User: How does this nanobody sit on its target, the bacterial Immunity protein 35?

Target: MSLWRFDQVPNAATLTTRQVLEEKKPILVAVHYASDHSWAFLCGTTDDEKDARVIRLGEAHLLDPTIAGISTLPPGHRAYRSLVGGPWTKEKIED

Starting nanobody: EVQLVESGGGVVQPGGSLRLSCVASRITIAAFLMAWYRQTPGNQRDWLATINNEGSTKYADSVKGRFTVSRDNAKNTVYLQMNSLRPEDTALYYCRDSAGAYWGQGTLVTVSS

Predicted starting complex, target first:
């Protein structure tokens, strides 16, 4: 059973892409931004801002409960993996 | 610390070709969209080409048909094949992963007659 592990409420805004939502592309990269403590959940297929979509953090978790595995990722860090359900590699980012 | 190291730049005459490489360390690029940029003195970096994690590519109009981006995930490397080079292609060339803020050190391309 996947528990809610994020330190933010499920209604918190997050960034994702049309490809994750509509094309079912896997979430392979997660970013926890230092500037506003927001999250992005990305599939590595697009950098086009026209593809950006805002959803609630709870919606991202429903789409892929395995993102709970990086719920403790600090702000200013990102995580990536090779496939859904695989291990996350975490790293600090400078922007 | 993640490093992106560009190489393959040099001096070439107009109409010539160069192949740039971007080798990444401490990051496995397979999950990431990767991109090439260039910069001339006093200007912001201009986007040139993108290759996504599935191999799909996009190009800026200024280089479309002349430049080809490719990737070899086993070597953790992205390439930029530059053909039909023009003097206006003279610049410092960079690679970057799209999800982060890491810039390589750049490789200089000079196209002069």
């Amino acid at each position: 059973m996947s528990l809610w592990r994020f330190d933010q409420v499920p209604n918190a805004a997050t960034l994702t892409t049309r490809q994750v939502l509509e094309e079912k592309k896997p979430i392979l990269v997660a970013v926890h931004y230092a500037s506003d403590h927001s999250w992005a959940f990305l599939c590595g297929t697009t950098d086009d801002e026209k593809d950006a979509r805002v959803i609630r953090l709870g919606e991202a978790h429903l789409l892929d409960p395995t993102i709970a595995g990086i719920s403790t990722l600090p702000p200013g860090h990102r995580a990536y993996r090779s496939l859904v359900g695989g291990p996350w590699t975490k790293e600090k980012i400078e922007d | 610390e993640v490093q992106l190291v560009e190489s393959g730049g040099g001096v070439v005459q107009p109409g010539g070709s160069l192949r740039l490489s971007c080798v990444a360390s401490r990051i496995t690029i397979a999950a990431f969209l990767m991109a090439w940029y260039r910069q001339t003195p006093g200007n912001q970096r201009d986007w040139l080409a993108t290759i996504n994690n599935e191999g799909s590519t996009k190009y800026a109009d200024s280089v479309k048909g002349r430049f080809t981006v490719s990737r070899d995930n086993a070597k953790n490397t992205v390439y930029l094949q530059m053909n039909s080079l023009r003097p206006e292609d003279t610049a410092l060339y960079y690679c970057r992963d799209s999800a982060g803020a890491y810039w390589g050190q750049g490789t200089l391309v000079t196209v002069s007659s």

Model: All structures and binding outcomes here come from computation, not measurement. Numbering runs sequentially along each chain, without an antibody scheme.

In CDR1, I27 and T28 meet target Y80, F32 rests against target V29, R78 and Y80, and L33 lies against target T46 and D47. In CDR2, N52 and N53 hydrogen-bond to the backbone of a target loop at T45, C43 and G44, while E54 pairs with target K25. In CDR3, D97 forms a salt bridge with target R78, and Y102 touches target R78, K92 and I93.

User: What does A31P+Y102K do?

Model: It is predicted to improve binding and becomes the current lead. In CDR1, A31 only grazes the target, whereas P31 nestles against target L28 and Y80. K102 trades tyrosine's contacts for a salt bridge with target E94. Binder V2 also reaches target E91, while T28 loses its backbone hydrogen bond to target Y80. Either substitution could be responsible.

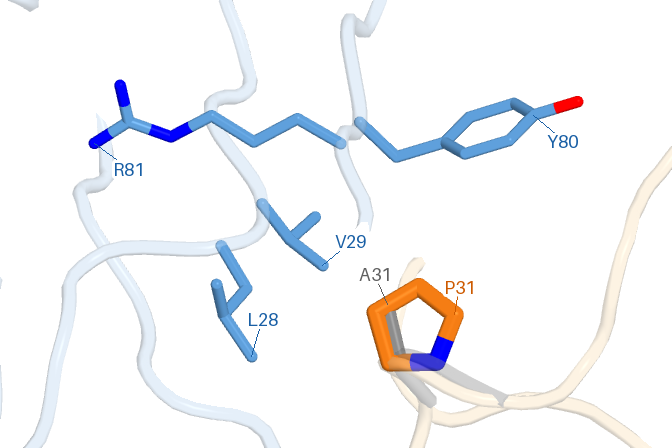
A31P near target L28, V29, Y80 and R81, with the old side chain gray, the new one orange and target residues blue. Only one of the repeated predictions is pictured each time, with dashes for its possible hydrogen bonds; the discussion ignores those that don't recur across predictions.

User: And G100N, in CDR3?

Model: The modelled interaction gets weaker, so the lead stands. Both residues merely brush target R78, and the contacts leave the loss unexplained. The loop may need glycine's backbone freedom.

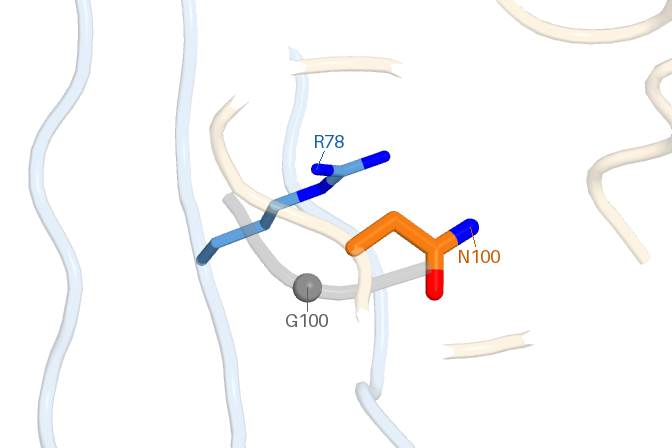
G100N beside target R78.

User: What about N52Q+K102R?

Model: This mutant is computed to be unfavorable. Q52 keeps the hydrogen bond to target T45 but loses the packing there, while R102 bridges to target E91 as well as E94. The nanobody shifts, drawing P31 off target Y80 and F32 off target R78, which may outweigh the added charge pairing.

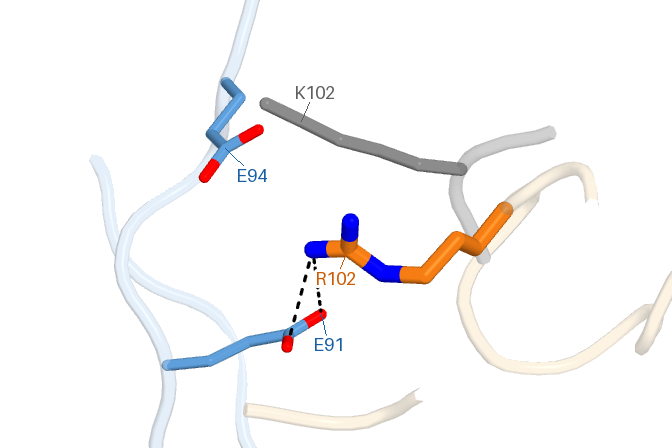
K102R with target E91 and E94, the old binder overlaid on the new pose.

User: How does D97E fare?

Model: It is predicted to impair binding. E97 retains the salt bridge to target R78 and adds packing, so the contacts offer no clear cause. The shorter aspartate may simply fit better.

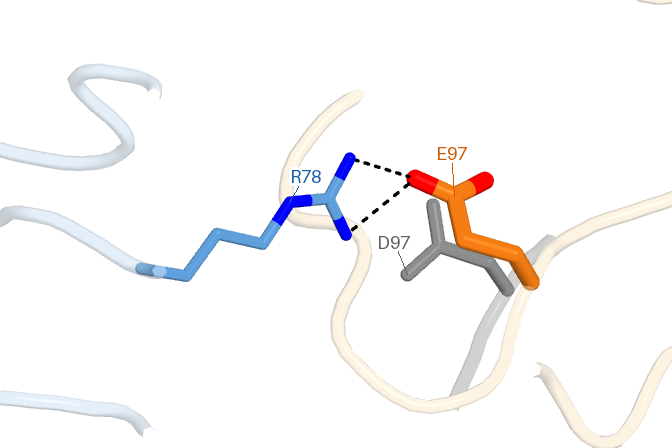
D97E facing target R78.

User: What happens with F32T+D97L?

Model: The pair is predicted to destabilize the complex severely, and no reliable binding mode emerges. It removes both the ring against target V29, R78 and Y80 and the charge opposite R78, so their effects cannot be separated.

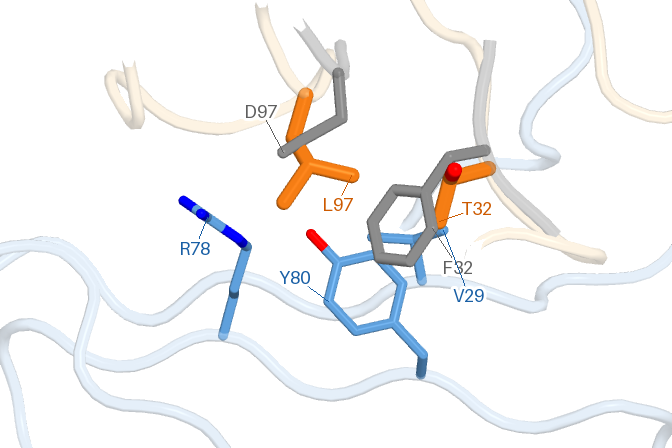
F32T+D97L with target V29, R78 and Y80.

User: And A101G?

Model: This substitution is computed to be favorable and joins the lead. A101 has no lasting target contact, G101 just skims target R78, and binder L33 gains contact with target G44. With so little direct contact, the benefit plausibly comes from letting CDR3 settle differently.

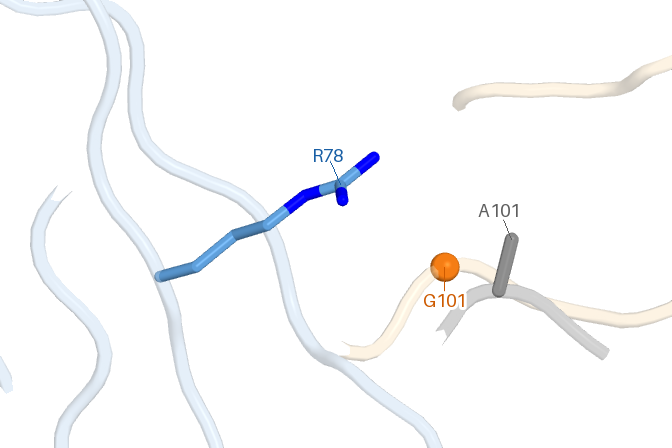
A101G near target R78.

User: What does I27L+F32L do in CDR1?

Model: The modelled interaction gets much weaker. L27 meets target Y80 as isoleucine does, but L32 keeps only Y80, giving up target V29 and R78. Binder A99 also loses a backbone hydrogen bond to R78. Leucine probably cannot span the patch a flat ring covers, though I27L may contribute.

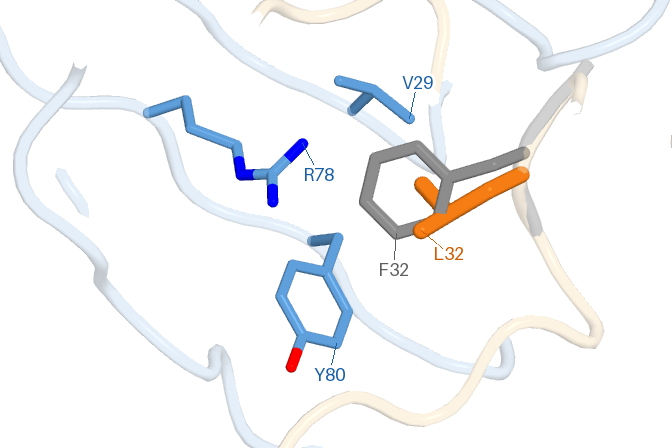
F32L with target V29, R78 and Y80.

User: How about N52D+G101L?

Model: It is computed to be strongly unfavorable, with no trustworthy placement on the target. A charge replaces the amide bonded to target T45, and a bulky side chain replaces a CDR3 glycine. Either could be the problem.

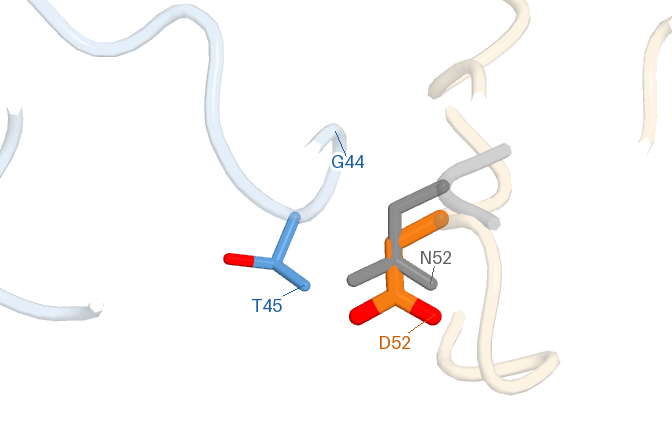
N52D beside target G44 and T45.

User: And T50S+G100L?

Model: Together they are predicted to impair binding greatly. CDR2 position 50 stays marginal to target D47, while L100 gains packing with target I93. CDR1 contacts rearrange, with I27 leaving target Y80 and P31 leaving target L28. Bulk at position 100 may be disturbing the fit.

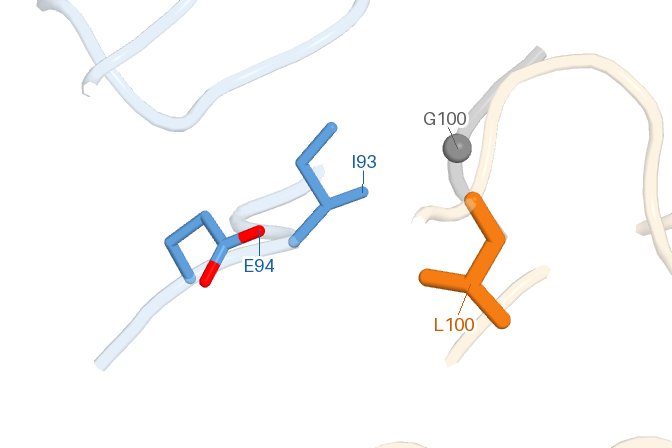
G100L near target I93 and E94.

User: What does N53D do?

Model: It is predicted to destabilize the complex. D53 gives up the hydrogen bonds to target C43 and G44 for a salt bridge with target K25 and contact with T45. The nanobody moves, and F32 leaves target V29 and R78. Aspartate lacks asparagine's side-chain donor, which may help hold the original alignment.

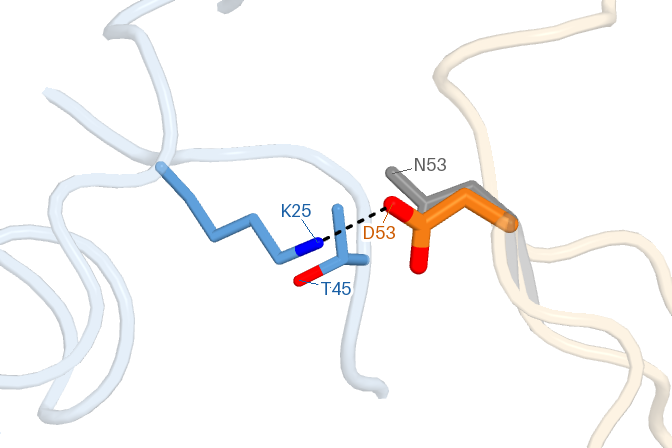
N53D with target K25 and T45, the old binder overlaid on the new pose.

User: What about N52D+G101A?

Model: The modelled interaction gets far weaker. D52 still touches target T45 but loses the backbone hydrogen bond, and A101 only skims target E94. Restoring alanine undoes an earlier gain, and the missing amide probably adds to the cost.

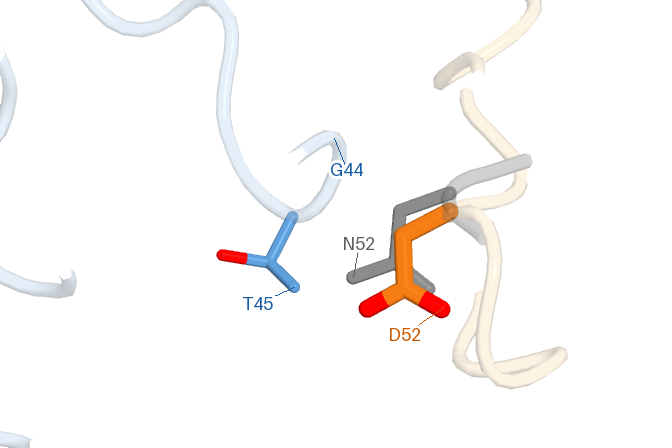
N52D with target G44 and T45.

User: And F32L+K102Y?

Model: This mutant is computed to be highly unfavorable. L32 makes only glancing contact with the patch that phenylalanine covers. Y102 hydrogen-bonds to the backbone of target K92, where the lead's K102 has only faint contact, but A99 again loses its bond to target R78. Both F32L mutants fare badly, implicating the missing ring without isolating it.

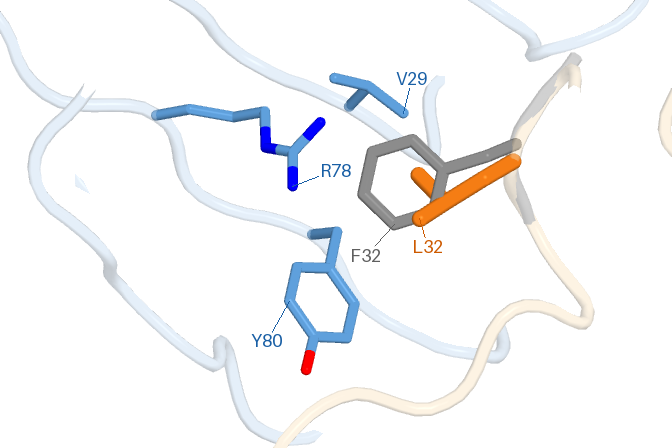
F32L against target V29, R78 and Y80.

User: How does L33A+T50D fare?

Model: It is predicted to destabilize the complex sharply, leaving no dependable pose. Alanine removes most of the side chain lying against target G44, T46 and D47, and D50 puts a negative charge near D47. Lost packing and repulsion are both plausible causes.

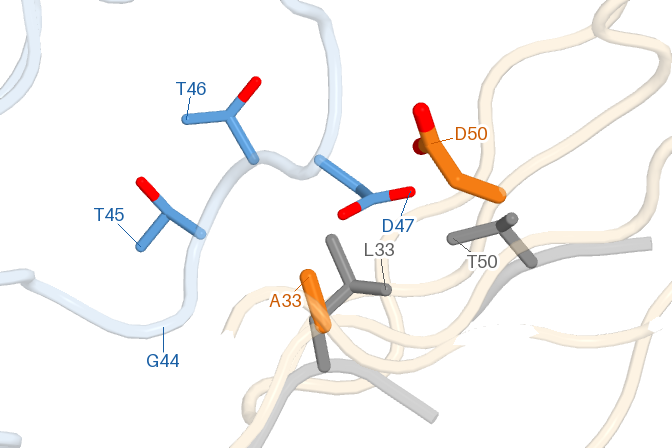
L33A+T50D with target G44, T45, T46 and D47.

User: What about N52Y+D97E?

Model: The pair is predicted to impair binding heavily, and the pose becomes uncertain. D97E is already unfavorable alone, but the larger drop suggests that tyrosine is too bulky for the snug position beside target T45.

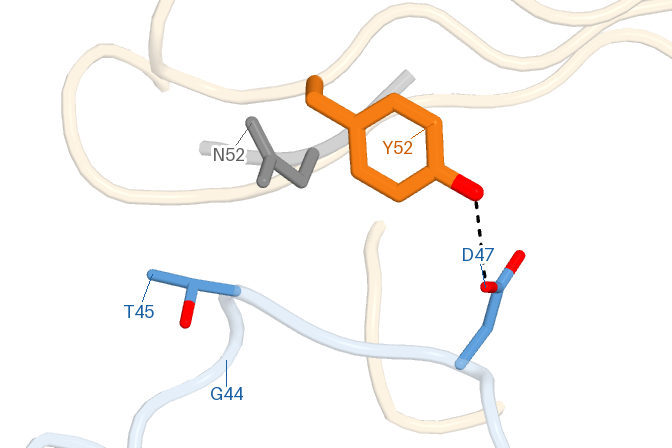
N52Y near target G44, T45 and D47.

User: And I27M+F32P?

Model: The modelled interaction gets much weaker, with no convincing docking. Both replaced residues contact target Y80. Proline removes the aromatic ring and may distort CDR1, though methionine's share is unknown.

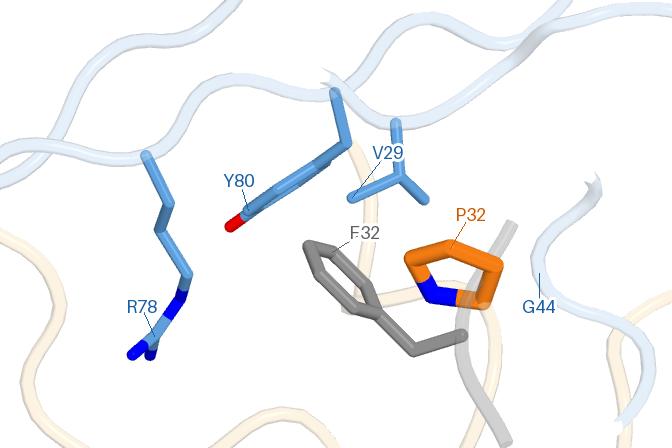
F32P with target V29, G44, R78 and Y80.

User: What does T28D+T50S do?

Model: It is predicted to stabilize the complex and becomes the current lead. T28 only brushes target Y80 and S82, whereas D28 lies against Y80 and restores the backbone hydrogen bond. S50 turns marginal contact with target D47 into a hydrogen bond, although E54 loses contact with target T45. Neither substitution can take sole credit, but serine's presence here points to G100L as the earlier liability in T50S+G100L.

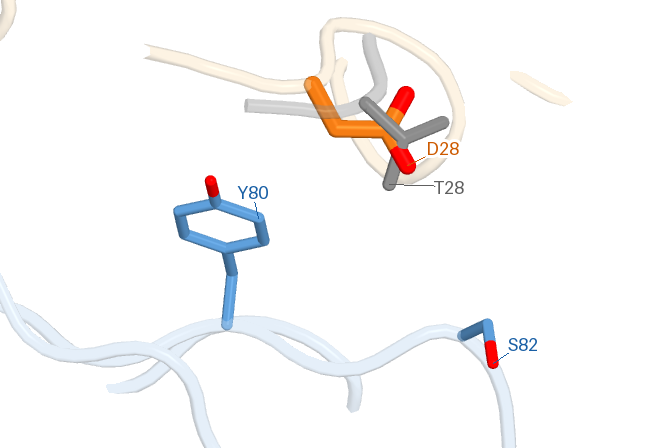
T28D beside target Y80 and S82.

User: And N53D+D97L?

Model: Predicted binding is essentially unchanged, so the lead stays. D53 again trades target C43 and G44 for K25 and T45, while L97 swaps the salt bridge with target R78 for packing against Y80. The nanobody shifts, with D28 losing its bond to Y80 and I27 reaching target R81. The new contacts may offset the lost ones in this different pose.

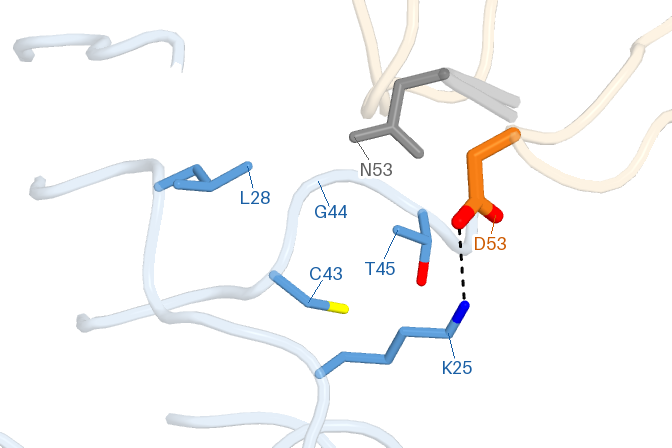
N53D with target K25, L28, C43, G44 and T45.

User: Which design comes out best overall?

Model: The one carrying T28D+A31P+T50S+A101G+Y102K. It is predicted to bind far better than the start, with a confidently modelled interface that also includes a salt bridge from binder K58 to target D47.

Final nanobody: EVQLVESGGGVVQPGGSLRLSCVASRIDIAPFLMAWYRQTPGNQRDWLASINNEGSTKYADSVKGRFTVSRDNAKNTVYLQMNSLRPEDTALYYCRDSAGGKWGQGTLVTVSS

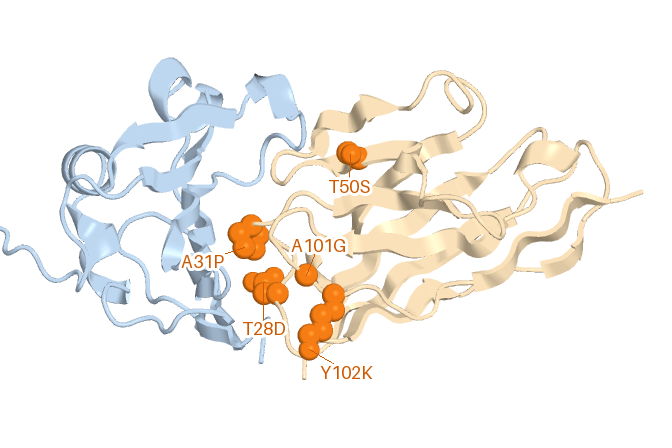
The final complex, with the target pale blue, the binder pale orange and side chains that differ from the start as orange spheres.

User: So what does this target want from a binder?

Model: The predictions favor CDR1 covering the target's strand surface at L28, V29, R78 and Y80, with an aromatic F32 at the center and I27, D28 and P31 around Y80. Along the target's C43 to D47 loop, they favor short amides at binder positions 52 and 53 for backbone hydrogen bonds, hydrophobic L33, and a small hydroxyl at 50.

Complementary charges surround these contacts: binder E54 opposite target K25, K58 opposite target D47, and D97 opposite target R78, though that last pairing appears dispensable in a shifted pose. CDR3 does best with glycines at 100 and 101. K102 arrives in a favorable pair, but its salt bridge does not persist.

The predictions disfavor losing the ring at 32, replacing N52, lengthening D97, adding bulk at 100 or 101, and shrinking L33 while placing an acid near target D47. Several of these warnings rest on paired substitutions and are less certain individually. An extra salt bridge is no guarantee of better predicted binding when it comes with a shift that costs central contacts.